# Editing a nanobody against Bacillus subtilis disulfide bond formation protein D

The target is disulfide bond formation protein D from Bacillus subtilis, which helps exported proteins form disulfides.

Target sequence: NDAVSGQPSIKGQPVLGKDDAPVTVVEFGDYKCPSCKVFNSDIFPKIQKDFIDKGDVKFSFVNVMFHGKGSRLAALASEEVWKEDPDSFWDFHEKLFEKQPDTEQEWVTPGLLGDLAKSTTKIKPETLKENLDKETFASQVEKDSDLNQKMNIQATPTIYVNDKVIKNFADYDEIKETIEKELKGK

Starting nanobody: EVQLVESGGGLVQPGGSLTLSCAASGSTEPFFLMAWYRQAPGKKRELVAGILTDGRASYADSVKGRFTISRDNAKNSVYLQMNSLRAEDTAVYYCAVFSSGPGSSGHWGQGTLVTVSS

Predicted structure:
């Protein structure tokens, strides 16, 4: 993983946690990436319980689109949810990862995304599908792509703790120790 | 096409030991993450242990000190040594492997049953 050291900007990105949390954790992730589903299901809940819920960490997600049209459709939908119903974003985000199947197949469709928006957000499925078709939120997705290029993101998930890149996204002890060191240096 | 073959499950008494094995075929490169998950009846599938290409391992709190994960990159194989087994370890154990990078993929085995019963 050759990601550039340095704190990624979270301006305009989804954020969970207190705005004044002293440590920022950023995931560069792709809804179609199996390793990102591992992070979301097996690692992220520990970060939330131990740090985010306590006000120590704020968490942000930046879209990466390594898996073609489906990754882009998912990213467009997530940007719409963040813009139009931000209070529902993190539930939509988690449920979208839960929909990823264990086998490789094309599973991200406007229909699935519309059904998910219906069950997790205030956004009407028809509105979401129309915006997907028109790529209404393409500029927000392109901002994510620009940041991915700036940080030289070549693998997902790539996890930053402040300006530090995590070597093993599946090693909660590494992540915890890095967060704890950053908290001490504040 | 990547295929995973698990072996080593079975019936064992509390306090006993088992070794699970999983061999991955159809890939010439080592997987970034190799892992064991388990699923007990009526429960969600949970991560038990994972190991990176460089051998760095991590464990669920419920198995720390009792289970050891290891891998052999030349054979594309991952192993789980399970010691001091308890009834609550009864589950179907799944091998899973994950690559990283732009072509990242994940693959799952069909599972092997471990039953811990006196």

Numbering runs sequentially along each chain, without an antibody scheme. The target's site combines helix residues, including Pro34, Val38 and Asp42, with loops carrying Phe66, His67, Asp102, Glu104, Thr156 and Asn168 through Asp171. The nanobody meets it with its framework and three binding loops, CDR1 to CDR3. Below, target residues are labelled as such, and all others are the binder's.

Every structure and outcome here is computed rather than measured, with each effect resting on a model's assessment of the predicted interface.

## Phe32 to Asp, Thr53 to Val, Arg56 to Ser, Gly106 to Ser

Phe32 rests against target Phe169, Thr53 has no steady partner, and Arg56 and Gly106 only graze the surface. Predicted binding is about unchanged, so the starting design stays.

Ser56 hydrogen-bonds to target Asn168, while Ser106 meets target Pro34 and the Asp102 backbone. These gains may offset the lost aromatic contact.

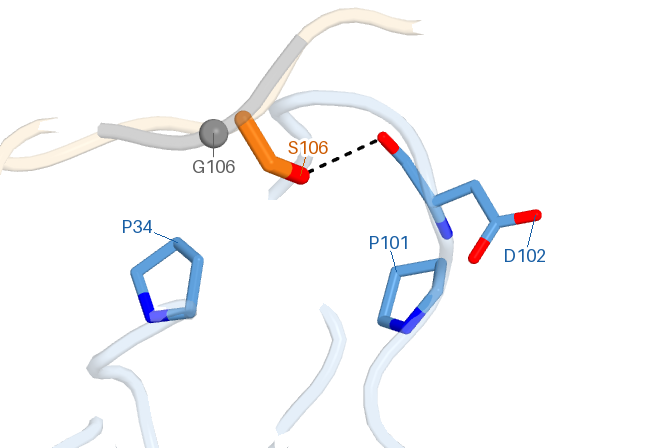
Gly106 to Ser, with the old residue gray, the new orange, and target Pro34, Pro101 and Asp102 blue. Each close-up shows one of several predicted models, with close polar atoms joined by dashes; the text counts only contacts that most of the models share.

## Leu33 to Ile, Arg56 to Asn, Phe98 to His, Ser100 to Met

Leu33 lies against target Phe169, and Phe98 covers target Pro34 and Val38. Arg56 and Ser100 make only glancing contact. This candidate comes out far behind in the prediction.

Asn56 and Met100 gain contacts, but His98 loses target Val38, and the framework lets go of target Asp42. A smaller, more polar ring may suit this nonpolar patch poorly, though no edit is isolated.

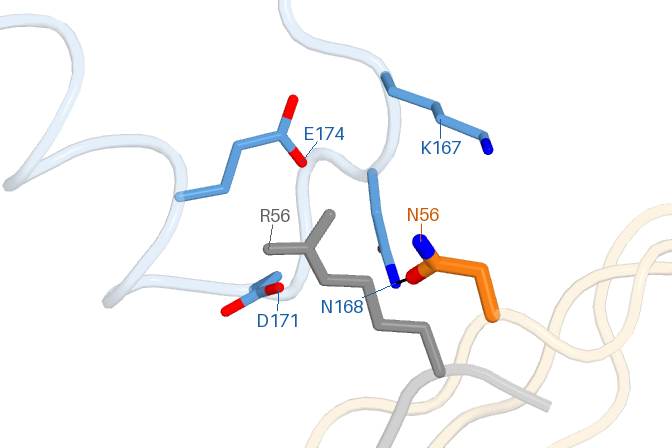
Arg56 to Asn near target Lys167, Asn168, Asp171 and Glu174.

## Ser99 to Met, Gly101 to Tyr

In CDR3, Ser99 brushes target Ser35, and Gly101 skims target Phe66 and Gln154 through Thr156. Predicted binding is much weaker.

The model cannot place the binder reliably, so there are no contacts to interpret. Two large side chains may overcrowd a loop lying so near the target.

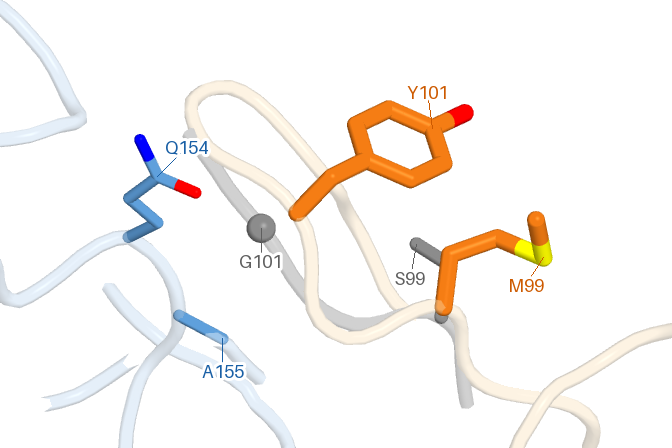
Gly101 to Tyr and Ser99 to Met, with target Gln154 and Ala155.

## Glu29 to Ser, Ser105 to Thr

Glu29 has no lasting contact, and Ser105 lightly touches target Pro34 and Glu104. The prediction comes out about level, and neither edit is kept.

Thr105 settles against target Glu104, and backbone hydrogen bonds appear with target Phe66 and His67. Extra contacts alone do not guarantee an advantage.

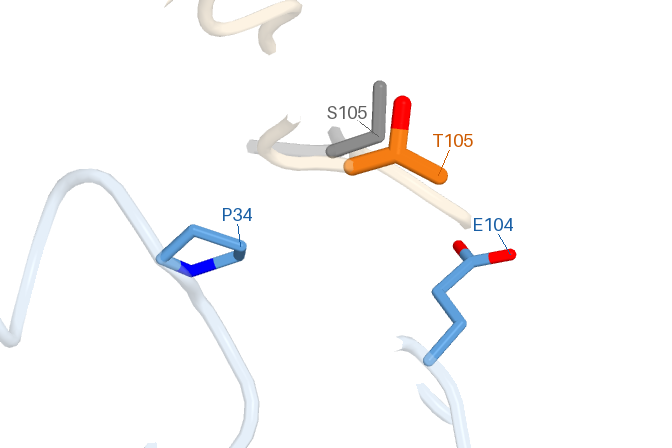
Ser105 to Thr beside target Pro34 and Glu104.

## Leu33 to Ile, Ser104 to His

Leu33 contacts target Phe169, while Ser104 hydrogen-bonds to target His67. The candidate is predicted to bind far more weakly.

No dependable arrangement emerges. Histidine may be too large to replace serine's hydrogen bond, although isoleucine's branching could also matter.

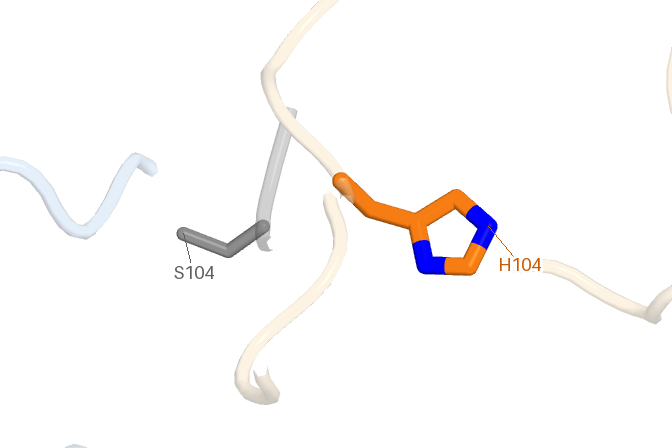
Ser104 to His, with the old binder laid onto the new pose and no target residue near enough to draw.

## Phe98 to Thr, Ser105 to Val

Phe98 sits on target Pro34 and Val38, and Ser105 grazes target Glu104. In the prediction, this pair falls far behind.

The binder's placement is uncertain. A plausible cause is that threonine cannot cover the helix as the ring does, but valine may contribute.

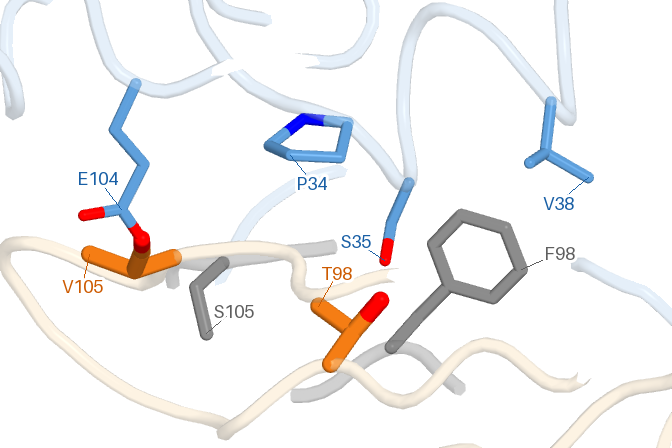
Phe98 to Thr and Ser105 to Val, with target Pro34, Val38 and Glu104.

## Phe98 to Trp, Gly106 to Val

Both old residues adjoin target Pro34, Phe98 closely and Gly106 marginally. Predicted binding is far weaker.

The model finds no convincing fit, perhaps because two enlarged residues compete for limited room.

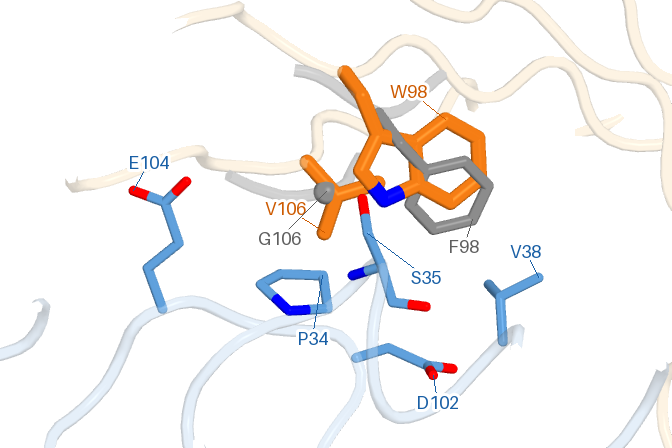
Phe98 to Trp and Gly106 to Val, with target Pro34, Val38 and Asp102.

## Ser99 to Thr, Ser105 to Lys

Ser99 just reaches target Ser35, as Ser105 does target Glu104. Predicted binding hardly moves, leaving the start as the best design so far.

Lys105 forms a salt bridge with target Glu104. However, Lys64 loses its bridge to target Asp173, and Leu33 and Ser58 also lose interactions, possibly cancelling the gain.

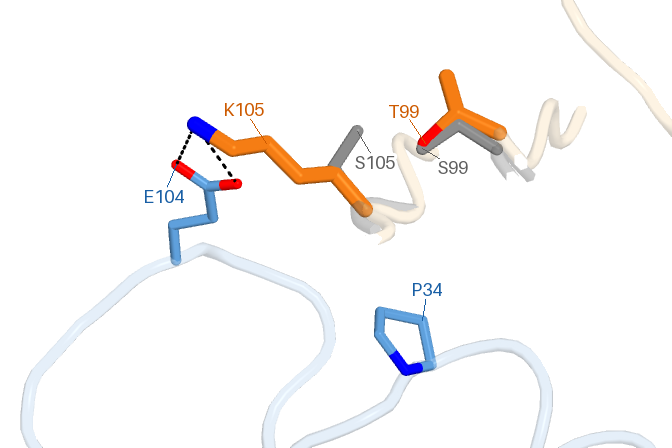
Ser105 to Lys and Ser99 to Thr, with target Pro34 and Glu104.

## Ser100 to Met, Ser105 to Thr

Ser100 only brushes target Ala155, and Ser105 is similarly loose beside target Glu104. Predicted binding is stronger, and both edits are carried forward.

Met100 stretches across target Ala155, Thr156 and Phe169. Thr105 meets target Glu104, and Gly103 forms a backbone hydrogen bond with target Phe66. Since Thr105 brings no gain alongside Ser29, methionine's nonpolar reach probably contributes, perhaps jointly with threonine.

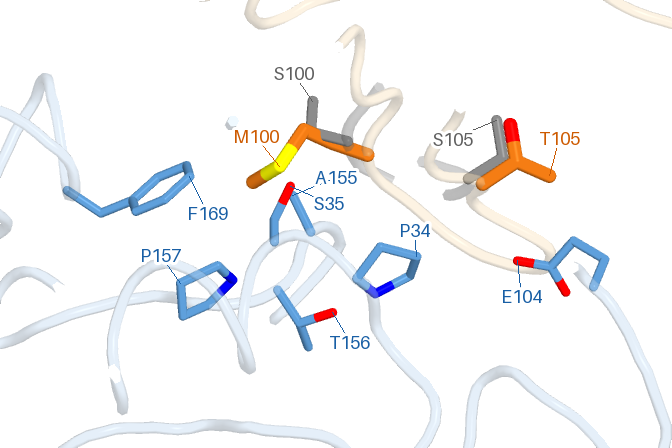
Ser100 to Met and Ser105 to Thr, with target Glu104, Ala155, Thr156 and Phe169.

## Met100 to Ser, Gly103 to Ala, Ser104 to Leu, Gly106 to Met

Met100 covers the patch around target Thr156, Gly103 and Ser104 hydrogen-bond to target Phe66 and His67 respectively, and Gly106 skims target Pro34. The candidate is predicted to bind much more weakly than the best design so far.

It has no reliable placement. Losing Ser104's hydroxyl while adding bulk nearby could disrupt CDR3, but the effects cannot be separated.

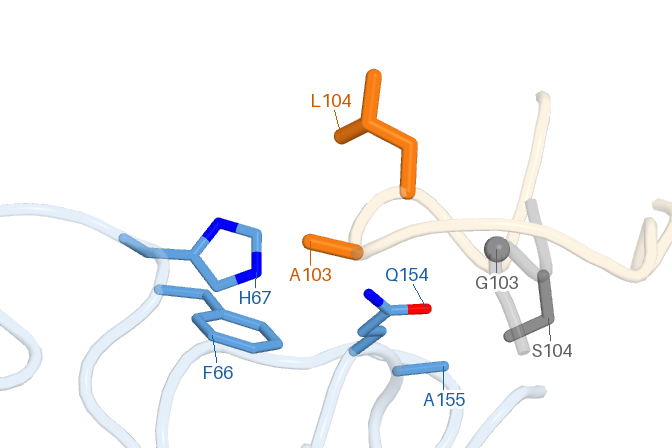
Gly103 to Ala and Ser104 to Leu near target Phe66 and His67, with the old binder laid onto the new pose.

## Ala57 to Thr, Ser58 to Asn, Phe98 to Trp, Met100 to Ser

Ala57 has no steady partner, Ser58 touches target Asp171, and Phe98 and Met100 cover their nonpolar patches. The prediction puts this candidate far behind.

Trp98 still reaches target Pro34 and Val38, but positions 58 and 100 loosen, and Leu33 and Leu47 lose their packing. The larger ring may shift the binder, and new salt bridges from Arg56 apparently cannot compensate.

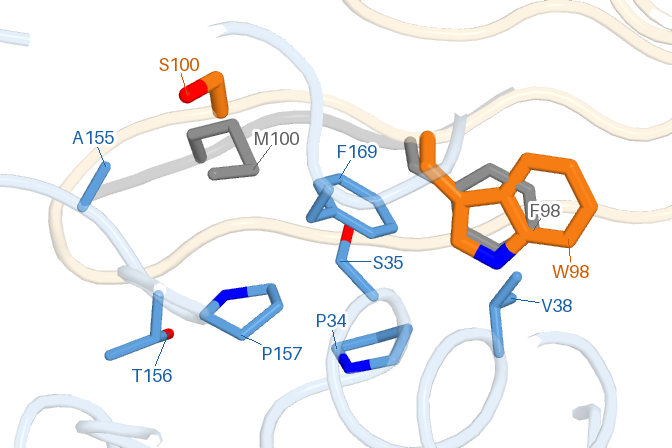
Phe98 to Trp and Met100 to Ser, with target Pro34, Val38, Ala155 and Phe169.

## Leu33 to Phe, Arg56 to Ser, Ala57 to Pro, Ser99 to Thr

Leu33 touches target Phe169, and Arg56 now presses against the likewise positive target Lys167. Ala57 and Ser99 make little or no contact. This candidate comes out ahead in the prediction and becomes the best design so far.

Phe33 spans target Phe169 and Ala170, while Ser56 makes backbone and side-chain hydrogen bonds with target Asn168. Broader packing and relief of charge repulsion are both plausible reasons.

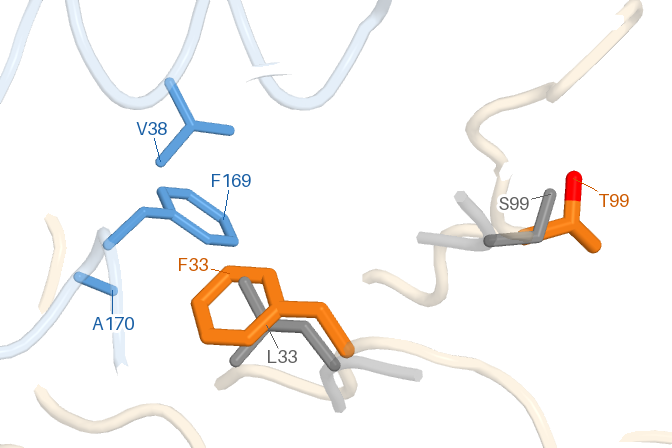
Leu33 to Phe and Ser99 to Thr, with target Val38, Phe169 and Ala170.

## Phe32 to Asp, Ser58 to Ala

Phe32 leans on target Phe169, while Ser58 hydrogen-bonds to the target Ala170 backbone and touches target Asp171. The candidate is predicted to bind more tightly, so both edits stay.

Asp32 makes no steady contact, Ala58 nestles against target Ala170 and Asp171, and Met100 gains a backbone hydrogen bond with target Thr156. Smaller side chains may let the binder seat better, though neither edit is tested alone.

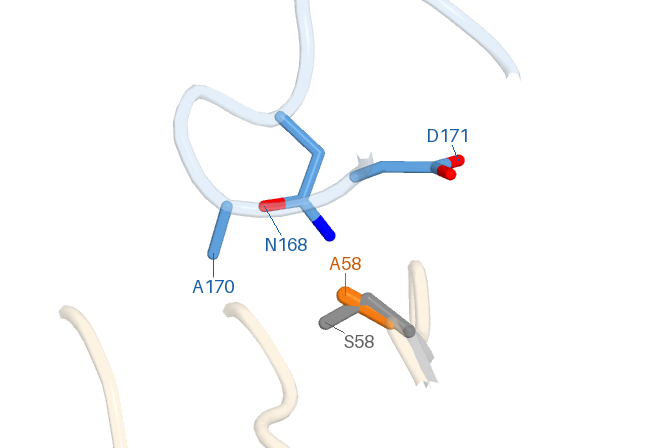
Ser58 to Ala beside target Asn168, Ala170 and Asp171.

## Phe33 to Leu, Thr53 to Ile, Ala58 to Ser, Met100 to Ser

Phe33, Ala58 and Met100 lie along target Phe169 through Asp171, while Thr53 has no steady contact. Predicted binding is much the same, and the edits are set aside.

Leu33 keeps both of phenylalanine's partners, Ser58 regains its hydrogen bond, and Ser100 retains the backbone bond to target Thr156. That bond may make methionine dispensable in this setting.

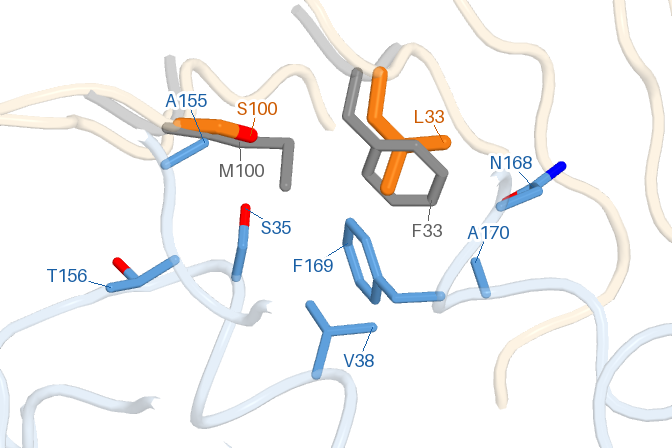
Met100 to Ser and Phe33 to Leu, with target Thr156, Phe169 and Ala170.

## Phe33 to Leu, Gly103 to Phe

Phe33 covers target Phe169 and Ala170, and Gly103 bonds backbone to backbone with target Phe66. The prediction shows essentially no change, and the best design so far stands.

Leu33 retains target Phe169, while Phe103 preserves the backbone bond and rests on target His67. Position 103 therefore seems to tolerate bulk.

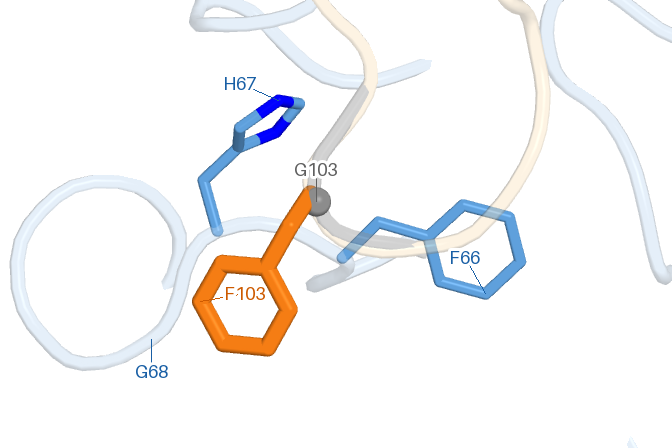
Gly103 to Phe beside target Phe66, His67 and Gly68.

## Phe33 to Met, Gly103 to Thr

Again, Phe33 starts against target Phe169 and Ala170, with Gly103 bonded to target Phe66. Predicted binding is weaker, and neither edit is kept.

Met33 holds both contacts, but Thr103 loses the backbone bond and only grazes target His67. Threonine branches close to the backbone and may disfavor a loop shape that glycine and phenylalanine allow.

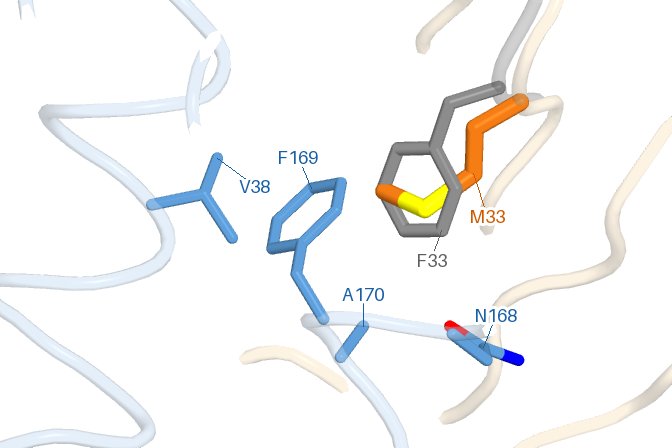
Phe33 to Met near target Val38, Asn168, Phe169 and Ala170.

## The resulting design

The overall best carries Phe32 to Asp, Leu33 to Phe, Arg56 to Ser, Ala57 to Pro, Ser58 to Ala, Ser99 to Thr, Ser100 to Met and Ser105 to Thr. Its interface is modelled confidently, and its predicted binding is far stronger than the starting design's.

Final sequence: EVQLVESGGGLVQPGGSLTLSCAASGSTEPFDFMAWYRQAPGKKRELVAGILTDGSPAYADSVKGRFTISRDNAKNSVYLQMNSLRAEDTAVYYCAVFTMGPGSTGHWGQGTLVTVSS

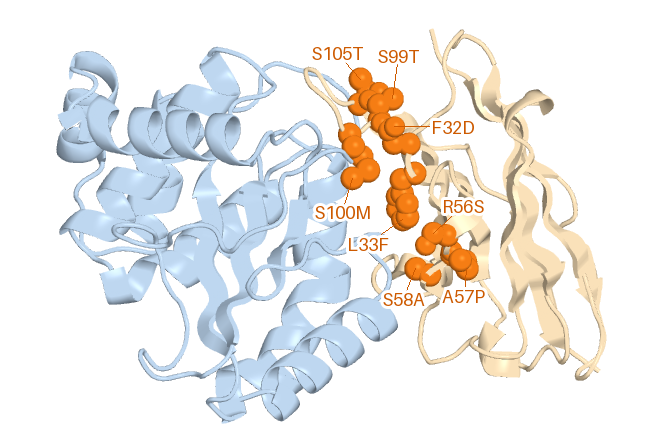
The final complex, with the target pale blue, the binder pale orange, and side chains differing from the start as orange spheres.

## What this target wants from a binder

The predictions favor phenylalanine at binder position 98, over target Pro34 and Val38. Every candidate replacing it falls far behind, though always with other edits. Around target Phe169, they favor phenylalanine or leucine at 33 and methionine at 100, with serine tolerated in a design that keeps the backbone bond to target Thr156.

Small CDR2 residues suit target Asn168 through Asp171: serine at 56, and alanine or serine at 58. In CDR3, the favored designs hydrogen-bond position 103's backbone to target Phe66 and Ser104 to target His67, with Thr105 against target Glu104. Framework Arg45 and Lys64, never edited, supply salt bridges to target Asp102 and Asp173 respectively.

With the caution that edits come in groups, the predictions argue against bulky residues at 101, 104 and 106, threonine at 103, and a positive charge beside target Lys167.